The starting design is a 126-residue nanobody modelled against a C-type lysozyme inhibitor domain-containing protein from Symbiopectobacterium. All structures and outcomes here are computed, with no binding measurements behind them.

Target: MNYRAVIPLALLLLLTAGCSAPQGMNCQGEVKTLPGHPIGMTSAIIIDNTVAFSVLMPKQRIESGLLHSVDSSRYVPWAVTKEGYLAQRLSGNRFCIINPEKNEYTIYQCQ

Starting binder: QVQLVESGGGSVQAGGSLRLSCAASGNTSSINAMGWFRQAPGKEREGVAALGTRDLITYYADSVKGRFTVSLDNAKNTVYLQMNSLKPEDTALYYCAAFVSPGDVVTLDPELYNYWGQGTQVTVSA

Predicted starting complex, target first:
């Protein structure tokens, strides 16, 4: 029953005459090394419009740019960010940012 | 873009061997790693073997080390999986996958691969 304890913002937004809620989803990220060893957890807000997404953190914003997709049944939409990261849109609530310079990646699971 | 076509699957008795092939076509110069993955009925897809296309570093799942070998023919843009000493638990649909990255990145995590083939069936009878 945890969602009832943490729902005041969503219900309050419905009651406040339709002011814009913060865009995006609250997401938890597991940080792993490229072989797959977990090294930590992080969080972000992700704004997703299907053809691109943004990862918002307190000190950093990552923009995927336009995602490449050839055949959605067999291909994961992806882009290279201006920082040199590989951004992948795994689903409407799962996203990946790979930092090849650090040999790390983060998979975000969103609510 | 990149297209991947697997071949070489089939049925074999335990202790036998098979060699899978995965031909890549399209924009293949952008591929940094290629890998083999498998999915048995009722199980999640798992990494089997992967190879970096520039540095030729390989990774293998513990369950296949010493029995399987991944290799690359750069002239043909084709990755191979030699499977020796096959066991019934190796029965699965085997997929080839390609990873495009700005850096040299090799992994057995299927969620990181951008391009996938349709798969080829391997069946190992007792």
């Amino acid at each position: 029953m945890n969602y009832r304890a943490v729902i005041p913002l969503a219900l309050l937004l419905l009651l406040t005459a339709g002011c814009s809620a913060p865009q995006g989803m609250n997401c938890q990220g597991e940080v792993k090394t490229l072989p797959g060893h977990p090294i930590g957890m992080t969080s972000a807000i992700i704004i997703d419009n299907t053809v691109a997404f943004s990862v918002l953190m307190p000190k950093q914003r990552i923009e995927s740019g336009l995602l490449h997709s050839v055949d959605s049944s067999r291909y994961v939409p992806w882009a290279v960010t201006k920082e040199g990261y590989l951004a992948q849109r795994l689903s409407g609530n799962r996203f990946c940012i790979i930092n090849p310079e650090k040999n790390e990646y983060t998979i975000y699971q969103c609510q | 873009q990149v297209q991947l076509v697997e071949s070489g699957g089939g049925s074999v008795q335990a202790g036998g061997s098979l060699r899978l092939s995965c031909a890549a076509s399209g924009n293949t110069s952008s591929i940094n790693a290629m890998g083999w993955f498998r999915q048995a009925p009722g199980k999640e897809r798992e990494g089997v073997a992967a190879l970096g296309t520039r540095d030729l570093i390989t990774y293998y799942a513990d369950s296949v080390k010493g029995r399987f070998t991944v290799s690359l023919d750069n002239a043909k843009n084709t990755v191979y999986l030699q499977m020796n000493s096959l066991k019934p638990e190796d029965t699965a649909l085997y997929y080839c996958a390609a990873f495009v990255s700005p850096g040299d990145v090799v992994t057995l995590d299927p969620e990181l691969y951008n391009y996938w083939g349709q798969g080829t069936q391997v069946t190992v009878s007792a």

Residues are numbered sequentially along each chain, not by an antibody scheme, and belong to the binder unless marked as the target's.

The nanobody sits mainly on its third binding loop, CDR3. Phe99, Val100, Pro102, Val105 and Leu112 cover largely hydrophobic target side chains, while Thr107, Asp109, Glu111 and Asn114 make polar contacts. Each step mutates the best design so far, called the template.

Problem 1. Do Val105 to Pro and Asp109 to Trp, made together, do anything to binding?

Solution. Yes, they are predicted to weaken it. In the template, Val105 lies against target Leu34 and Pro100, and Asp109 hydrogen-bonds to target Tyr105. The variant cannot be placed reliably. Proline restricts the backbone and tryptophan replaces a small acceptor with a bulky ring, so either could be responsible.

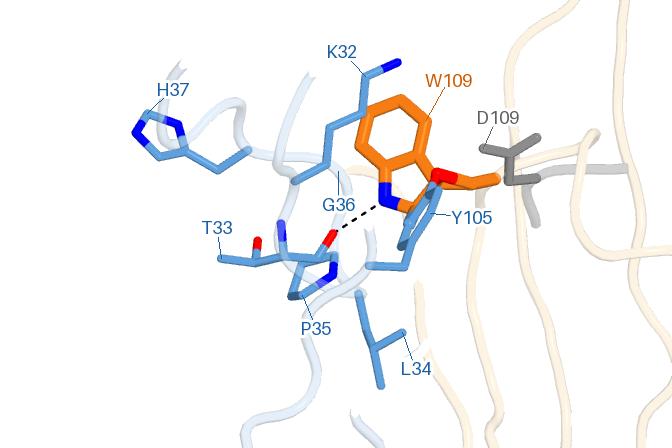
Asp109 to Trp is shown near target Lys32, Leu34 and Tyr105, with the old side chain gray, the new one orange and target residues blue. Only one of the repeated predictions is pictured each time, with dashes for its possible hydrogen bonds; the description keeps to bonds found in a majority of the models.

Problem 2. Is binding preserved after mutating Asn114 to Glu?

Solution. No, predicted binding is reduced. Asn114 rests on target Trp78 and makes a backbone hydrogen bond with target Val76. Glutamate could offer the same backbone, so its length or charge may be the difficulty, though its position is too uncertain to tell.

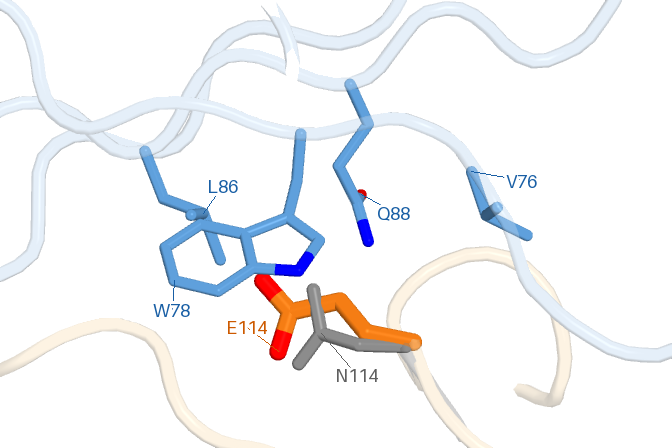
Asn114 to Glu is laid onto the earlier pose, near target Val76 and Trp78.

Problem 3. How does Val100 to Leu compare with the template?

Solution. It is predicted to underperform. Val100 touches target Trp78, and the variant has no dependable pose. Both side chains are hydrophobic, which suggests that valine's shorter shape, branched close to the backbone, matters here.

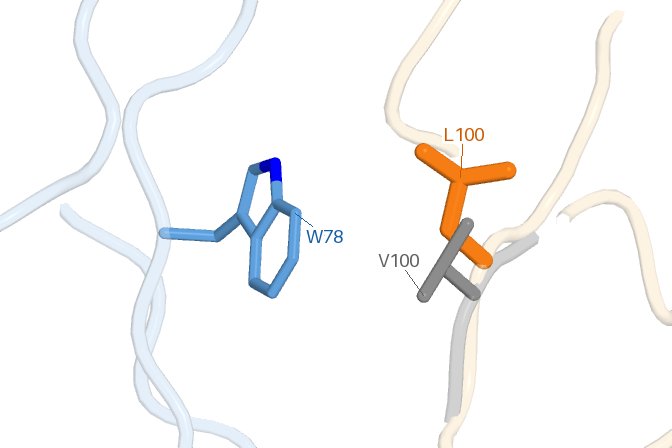
Val100 to Leu is shown beside target Trp78.

Problem 4. Does Glu111 to Tyr undermine what the template does well?

Solution. Yes, it undermines modelled binding. Glu111 forms a salt bridge with target Arg94 and leans on target Ile107. No clear arrangement emerges for tyrosine, which lacks the negative charge that presumably makes glutamate a good partner for the arginine.

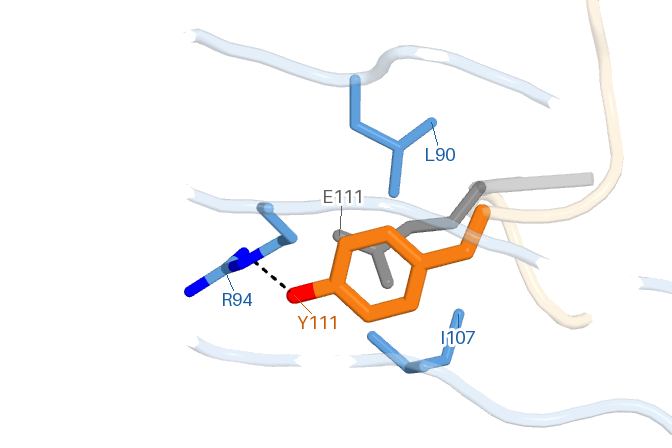
Glu111 to Tyr is shown with target Leu90, Arg94 and Ile107.

Problem 5. Does Leu112 to Met enhance affinity over the template?

Solution. No, predicted affinity is diminished. Leu112 nestles against target Ile98 and Tyr105, and its backbone hydrogen-bonds to target Gln88. The variant's placement is uncertain, but flexible, unbranched methionine may fit this patch less snugly.

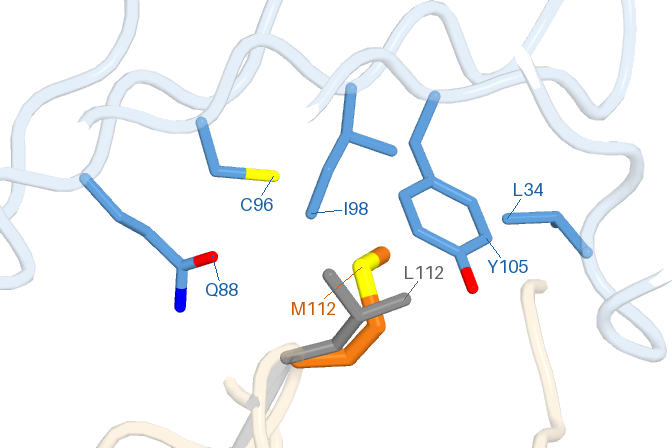
Leu112 to Met is laid onto the earlier pose, near target Gln88, Ile98 and Tyr105.

Problem 6. Does Phe99 to Arg have any effect on binding?

Solution. Yes, it greatly strengthens predicted binding, and Arg99 enters the template. Phenylalanine lies on target Leu86 and Ile98, whereas arginine hydrogen-bonds to target Gln88, whose amide suits a long hydrogen-bond donor.

The binder also shifts. Pro102 takes over from Val100 against target Trp78, and Leu112 gives up its contacts with target Gln88 and Ile98. The gain may therefore reflect the new seating as well as the new bond.

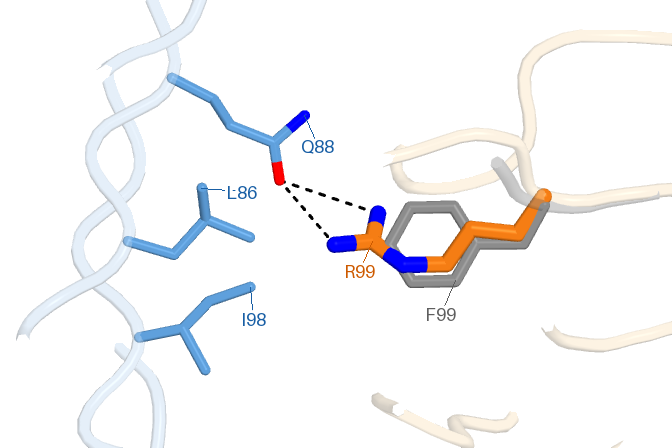
Phe99 to Arg is shown near target Leu86, Gln88 and Ile98, with the old binder laid onto the new pose.

Problem 7. Does binding hold up with Glu111 to Ser?

Solution. No, it is predicted to fall sharply. Glu111 still pairs with target Arg94 and touches target Ile107, while the serine variant finds no convincing pose. A large neutral residue and a small one have now both lost here, pointing to a need for the charge.

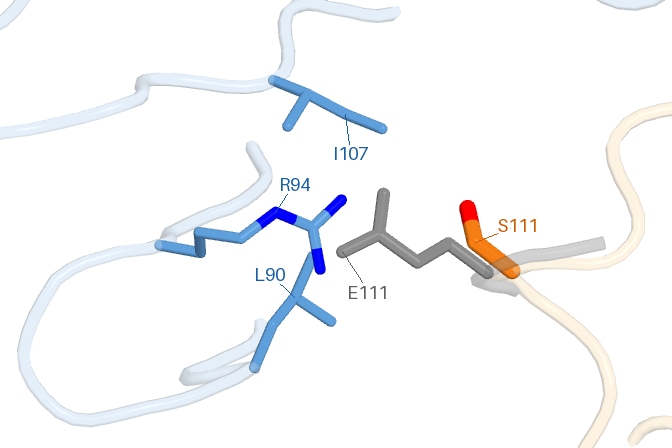
Glu111 to Ser is shown with target Leu90, Arg94 and Ile107.

Problem 8. How does Leu112 to Gln fare against the template?

Solution. It is expected to fall far short. Leu112 now sits on target Cys96 and Tyr105. Glutamine's contacts cannot be assigned with confidence, but its polar amide is plausibly a poor match for this mostly nonpolar surface.

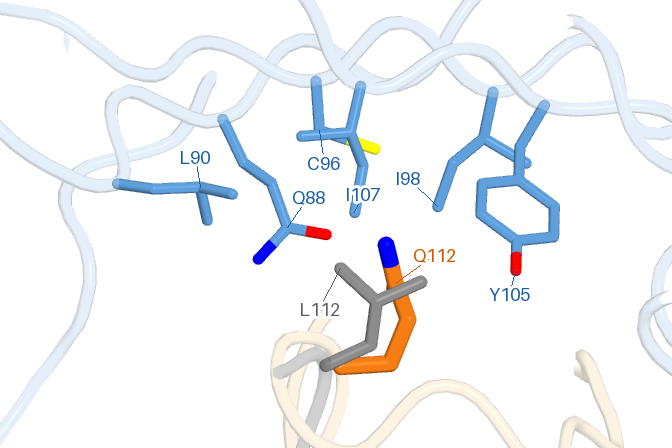
Leu112 to Gln is laid onto the earlier pose, near target Cys96, Ile98 and Tyr105.

Problem 9. Does Asp109 to Glu undermine the template or build on it?

Solution. It builds on it, with a large predicted gain, and Glu109 is carried forward. Both acids touch and hydrogen-bond to target Tyr105, but glutamate also reaches target Ile107, and Glu111 gains contact with target Leu90. One extra methylene seems to improve packing while preserving the polar interaction.

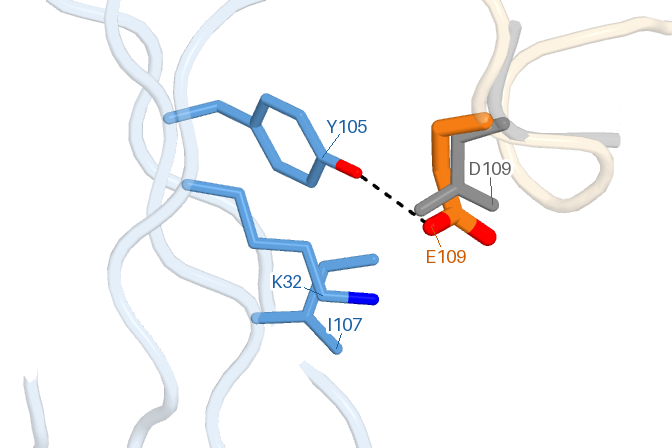
Asp109 to Glu is shown with target Lys32, Tyr105 and Ile107.

Problem 10. Do Thr107 to Asn and Tyr115 to His together raise affinity?

Solution. No, computed affinity is greatly diminished. Thr107 touches target Leu34 and hydrogen-bonds to its backbone; asparagine instead meets target Pro35 and bonds to target Tyr105. Residue 115 moves from target Arg74 to target Tyr75 and Trp78.

The binder shifts, Tyr59 and the Leu108 backbone both lose target Leu34, and Asp62 loses its hydrogen bond to target His37. Loosening the hold on this target loop probably contributes, though neither mutation can be singled out.

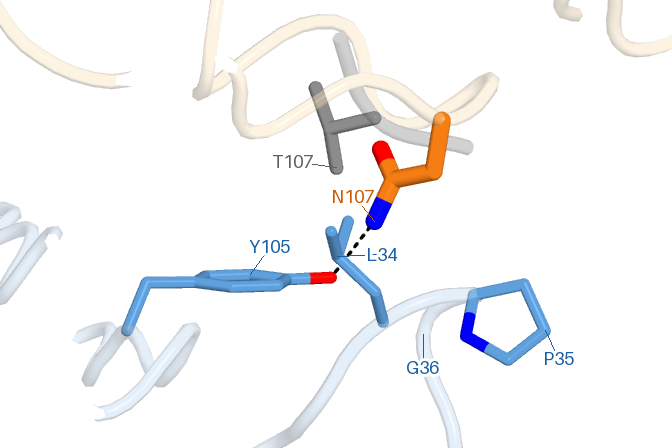
Thr107 to Asn is shown with target Leu34, Pro35 and Tyr105.

Problem 11. Does pairing Val100 to Leu with Leu108 to Phe change binding?

Solution. Yes, predicted binding is much weaker. Val100 rests against target Tyr75, which leucine only grazes. Phe108 keeps Leu108's backbone hydrogen bond with target Leu34 and its contact with target Pro35. Step 3 makes Leu100 a suspect, but that result comes from an earlier pose and does not clear Phe108.

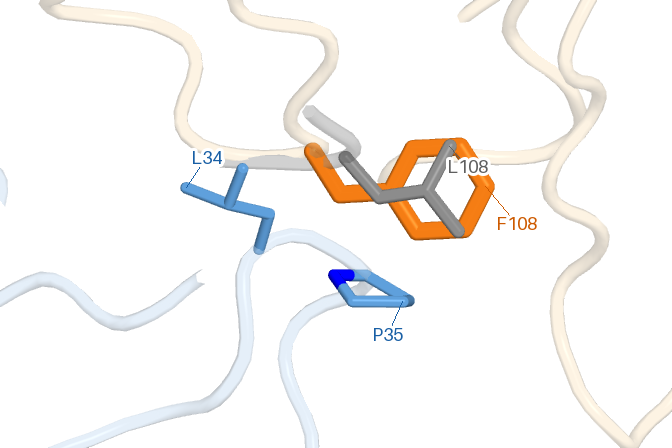
Leu108 to Phe is shown beside target Leu34 and Pro35.

Problem 12. Is binding maintained with Leu112 to Phe?

Solution. No, modelled binding drops steeply. Leucine's fit against target Cys96 and Tyr105 gives way to an uncertain pose. Since methionine, glutamine and phenylalanine all lose, this site appears to select for leucine's shape beyond simple hydrophobicity.

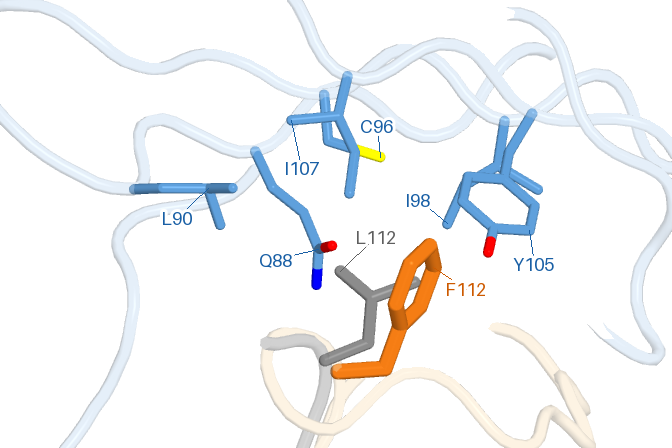
Leu112 to Phe is shown among target Cys96, Ile98 and Tyr105.

Problem 13. How does Leu108 to Gly measure up to the template?

Solution. It is predicted to do far worse. Leu108 covers target Pro35 and pairs its backbone with that of target Leu34, while the variant has no trustworthy placement. Glycine removes the side chain and adds flexibility, which may also unsettle the backbone bond.

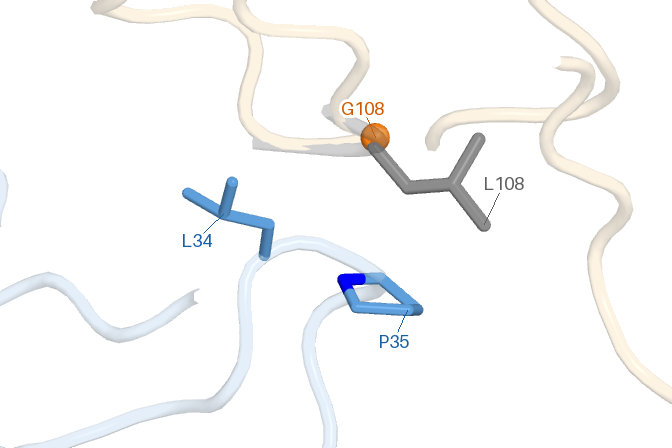
Leu108 to Gly is shown beside target Leu34 and Pro35.

Problem 14. Does Tyr59 to Gly, in CDR2, compromise the template?

Solution. Yes, the predicted loss is large. Tyr59 lies across target Leu34 and Pro35, whereas glycine makes no lasting contact. Tyr115 also loses target Arg74. The tyrosine probably helps CDR3 cover these two hydrophobic target residues.

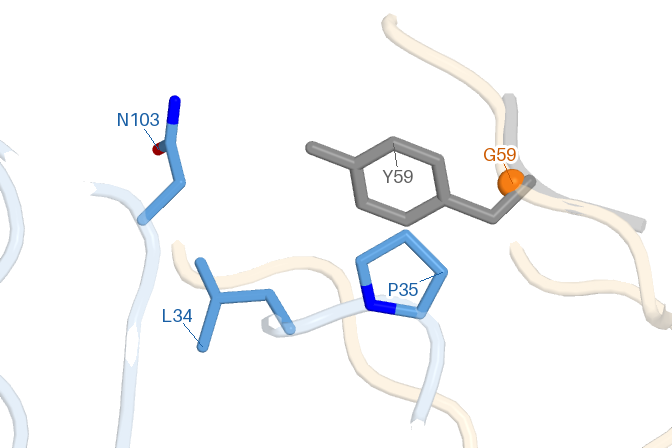
Tyr59 to Gly is shown with target Leu34, Pro35 and Asn103.

Problem 15. Is affinity enhanced by Thr107 to Val combined with Leu108 to Phe?

Solution. No, it is expected to be much lower. Valine resembles threonine in shape but lacks the hydroxyl, and it trades the hydrogen bond and packing at target Leu34 for contact with target Tyr105. Phe108 again keeps leucine's contacts. Elsewhere, Val105 gains target Pro100 and Glu111 loses target Ile107. The missing hydroxyl is a plausible cause, but neither mutation is tested alone.

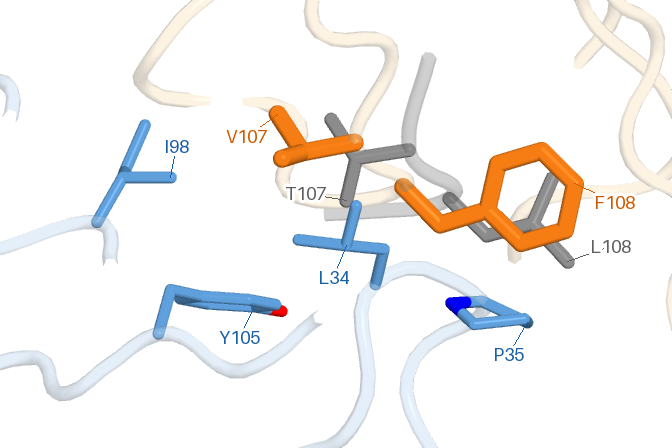
Thr107 to Val and Leu108 to Phe are shown with target Leu34, Pro35 and Tyr105.

Problem 16. Does Val105 to Leu make any difference to binding?

Solution. Yes, it weakens computed binding. Both residues touch target Leu34 and Ile98, so the local contacts do not explain the result. Glu111 loses target Leu90, perhaps because the larger side chain nudges CDR3.

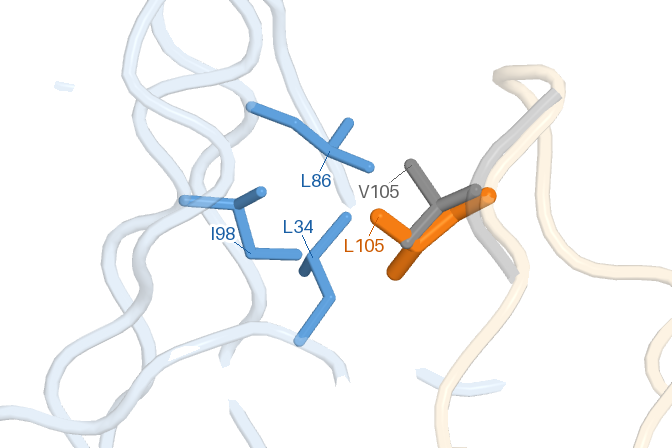
Val105 to Leu is shown with target Leu34, Leu86 and Ile98.

Problem 17. Is binding preserved with Ser30 to Ala, in CDR1, plus Glu109 to Asp?

Solution. No, predicted binding is greatly reduced. Ser30 has no stable contact, and alanine merely brushes target Tyr75. Asp109 keeps its bond to target Tyr105 but no longer reaches target Ile107, and Glu111 loses target Leu90. This mirrors step 9, making the shorter acid the likely cause.

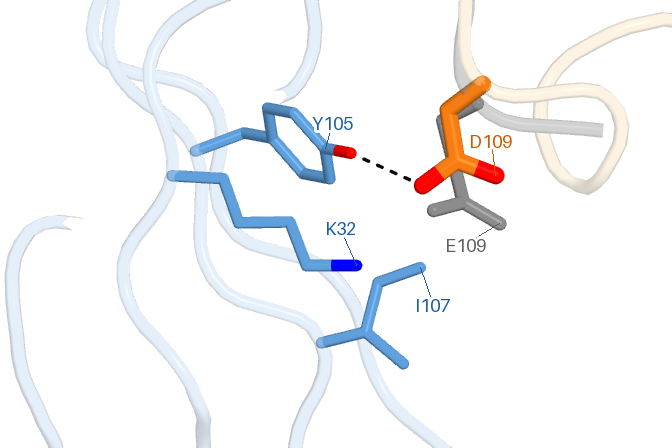
Glu109 to Asp is shown with target Lys32, Tyr105 and Ile107.

Problem 18. How does Ser101 to Pro with Asn114 to Asp compare with the template?

Solution. The pair is predicted to outperform it, and both mutations are kept. Ser101 only skims target Val76 and Gln88, while proline settles against both and against target Trp78. Asp114 retains a backbone hydrogen bond to target Arg74, gives up asparagine's other contacts there, and touches target Val76. Val100 gains target Val70, and Val105 loses target Leu34.

Proline may stiffen the loop while adding nonpolar surface, and aspartate may suit the nearby positive charge. Their contributions cannot be separated.

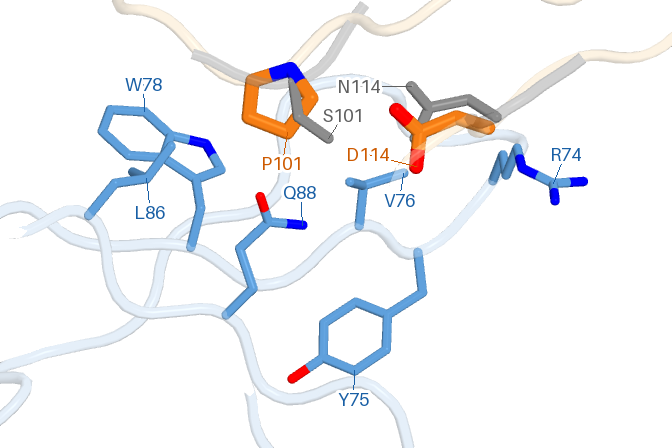
Ser101 to Pro and Asn114 to Asp are shown with target Arg74, Val76, Trp78 and Gln88.

Problem 19. Does Tyr59 to Leu undermine the template?

Solution. No, it keeps pace in the prediction, and the template retains Tyr59. Leucine covers the same target Leu34 and Pro35, although Asp62 loses its packing against target His37. Together with the glycine result, this suggests that position 59 needs hydrophobic bulk but can do without an aromatic ring.

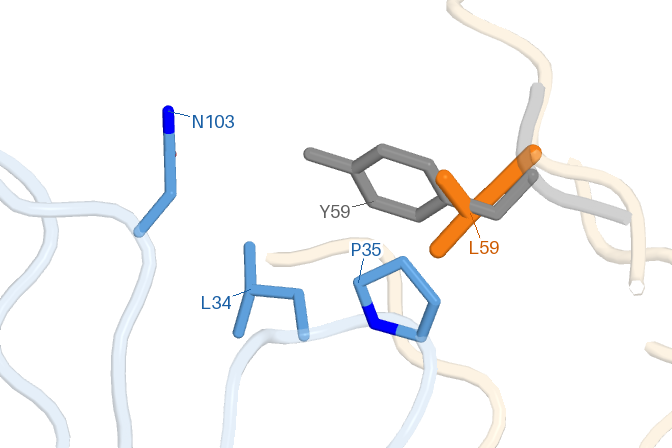
Tyr59 to Leu is shown with target Leu34, Pro35 and Asn103.

The best design overall carries Phe99 to Arg, Ser101 to Pro, Asp109 to Glu and Asn114 to Asp. It is predicted to bind far better than the start, and its interface is modelled with confidence.

Final binder: QVQLVESGGGSVQAGGSLRLSCAASGNTSSINAMGWFRQAPGKEREGVAALGTRDLITYYADSVKGRFTVSLDNAKNTVYLQMNSLKPEDTALYYCAARVPPGDVVTLEPELYDYWGQGTQVTVSA

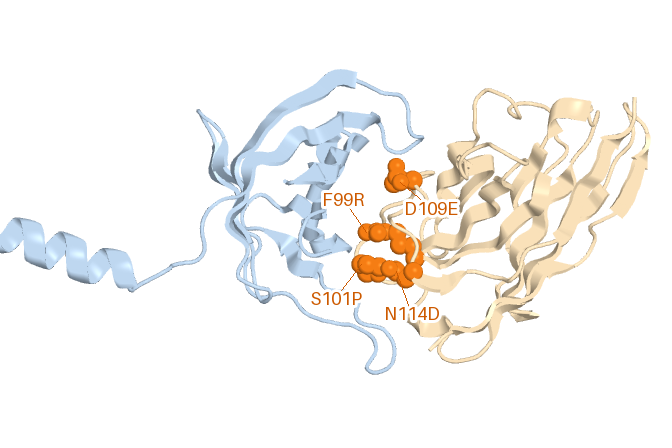
The final complex has the target in pale blue and the binder in pale orange, with side chains that differ from the start as orange spheres.

Against this target, the predictions favor a CDR3 that combines long polar side chains with closely fitted hydrophobic ones. On the target's strands, they favor arginine at 99 to bond with target Gln88, glutamate at 109 to span target Tyr105 and Ile107, and glutamate at 111 to pair with target Arg94. Leucine is preferred at 112, over target Cys96 and Ile98, and compact valines at 100 and 105.

Around target Leu34 and Pro35, they favor keeping Thr107 and Leu108 with their hydrogen bonds to the target backbone, supported by tyrosine or leucine at 59. Near target Arg74, Val76 and Trp78, they favor Pro101 and Asp114 as a pair.

The changes to avoid, by these predictions, are neutralizing 111, shortening 109, stripping 59 or 108 down to glycine, and assuming that another hydrophobic side chain will serve equally well at 100, 105 or 112.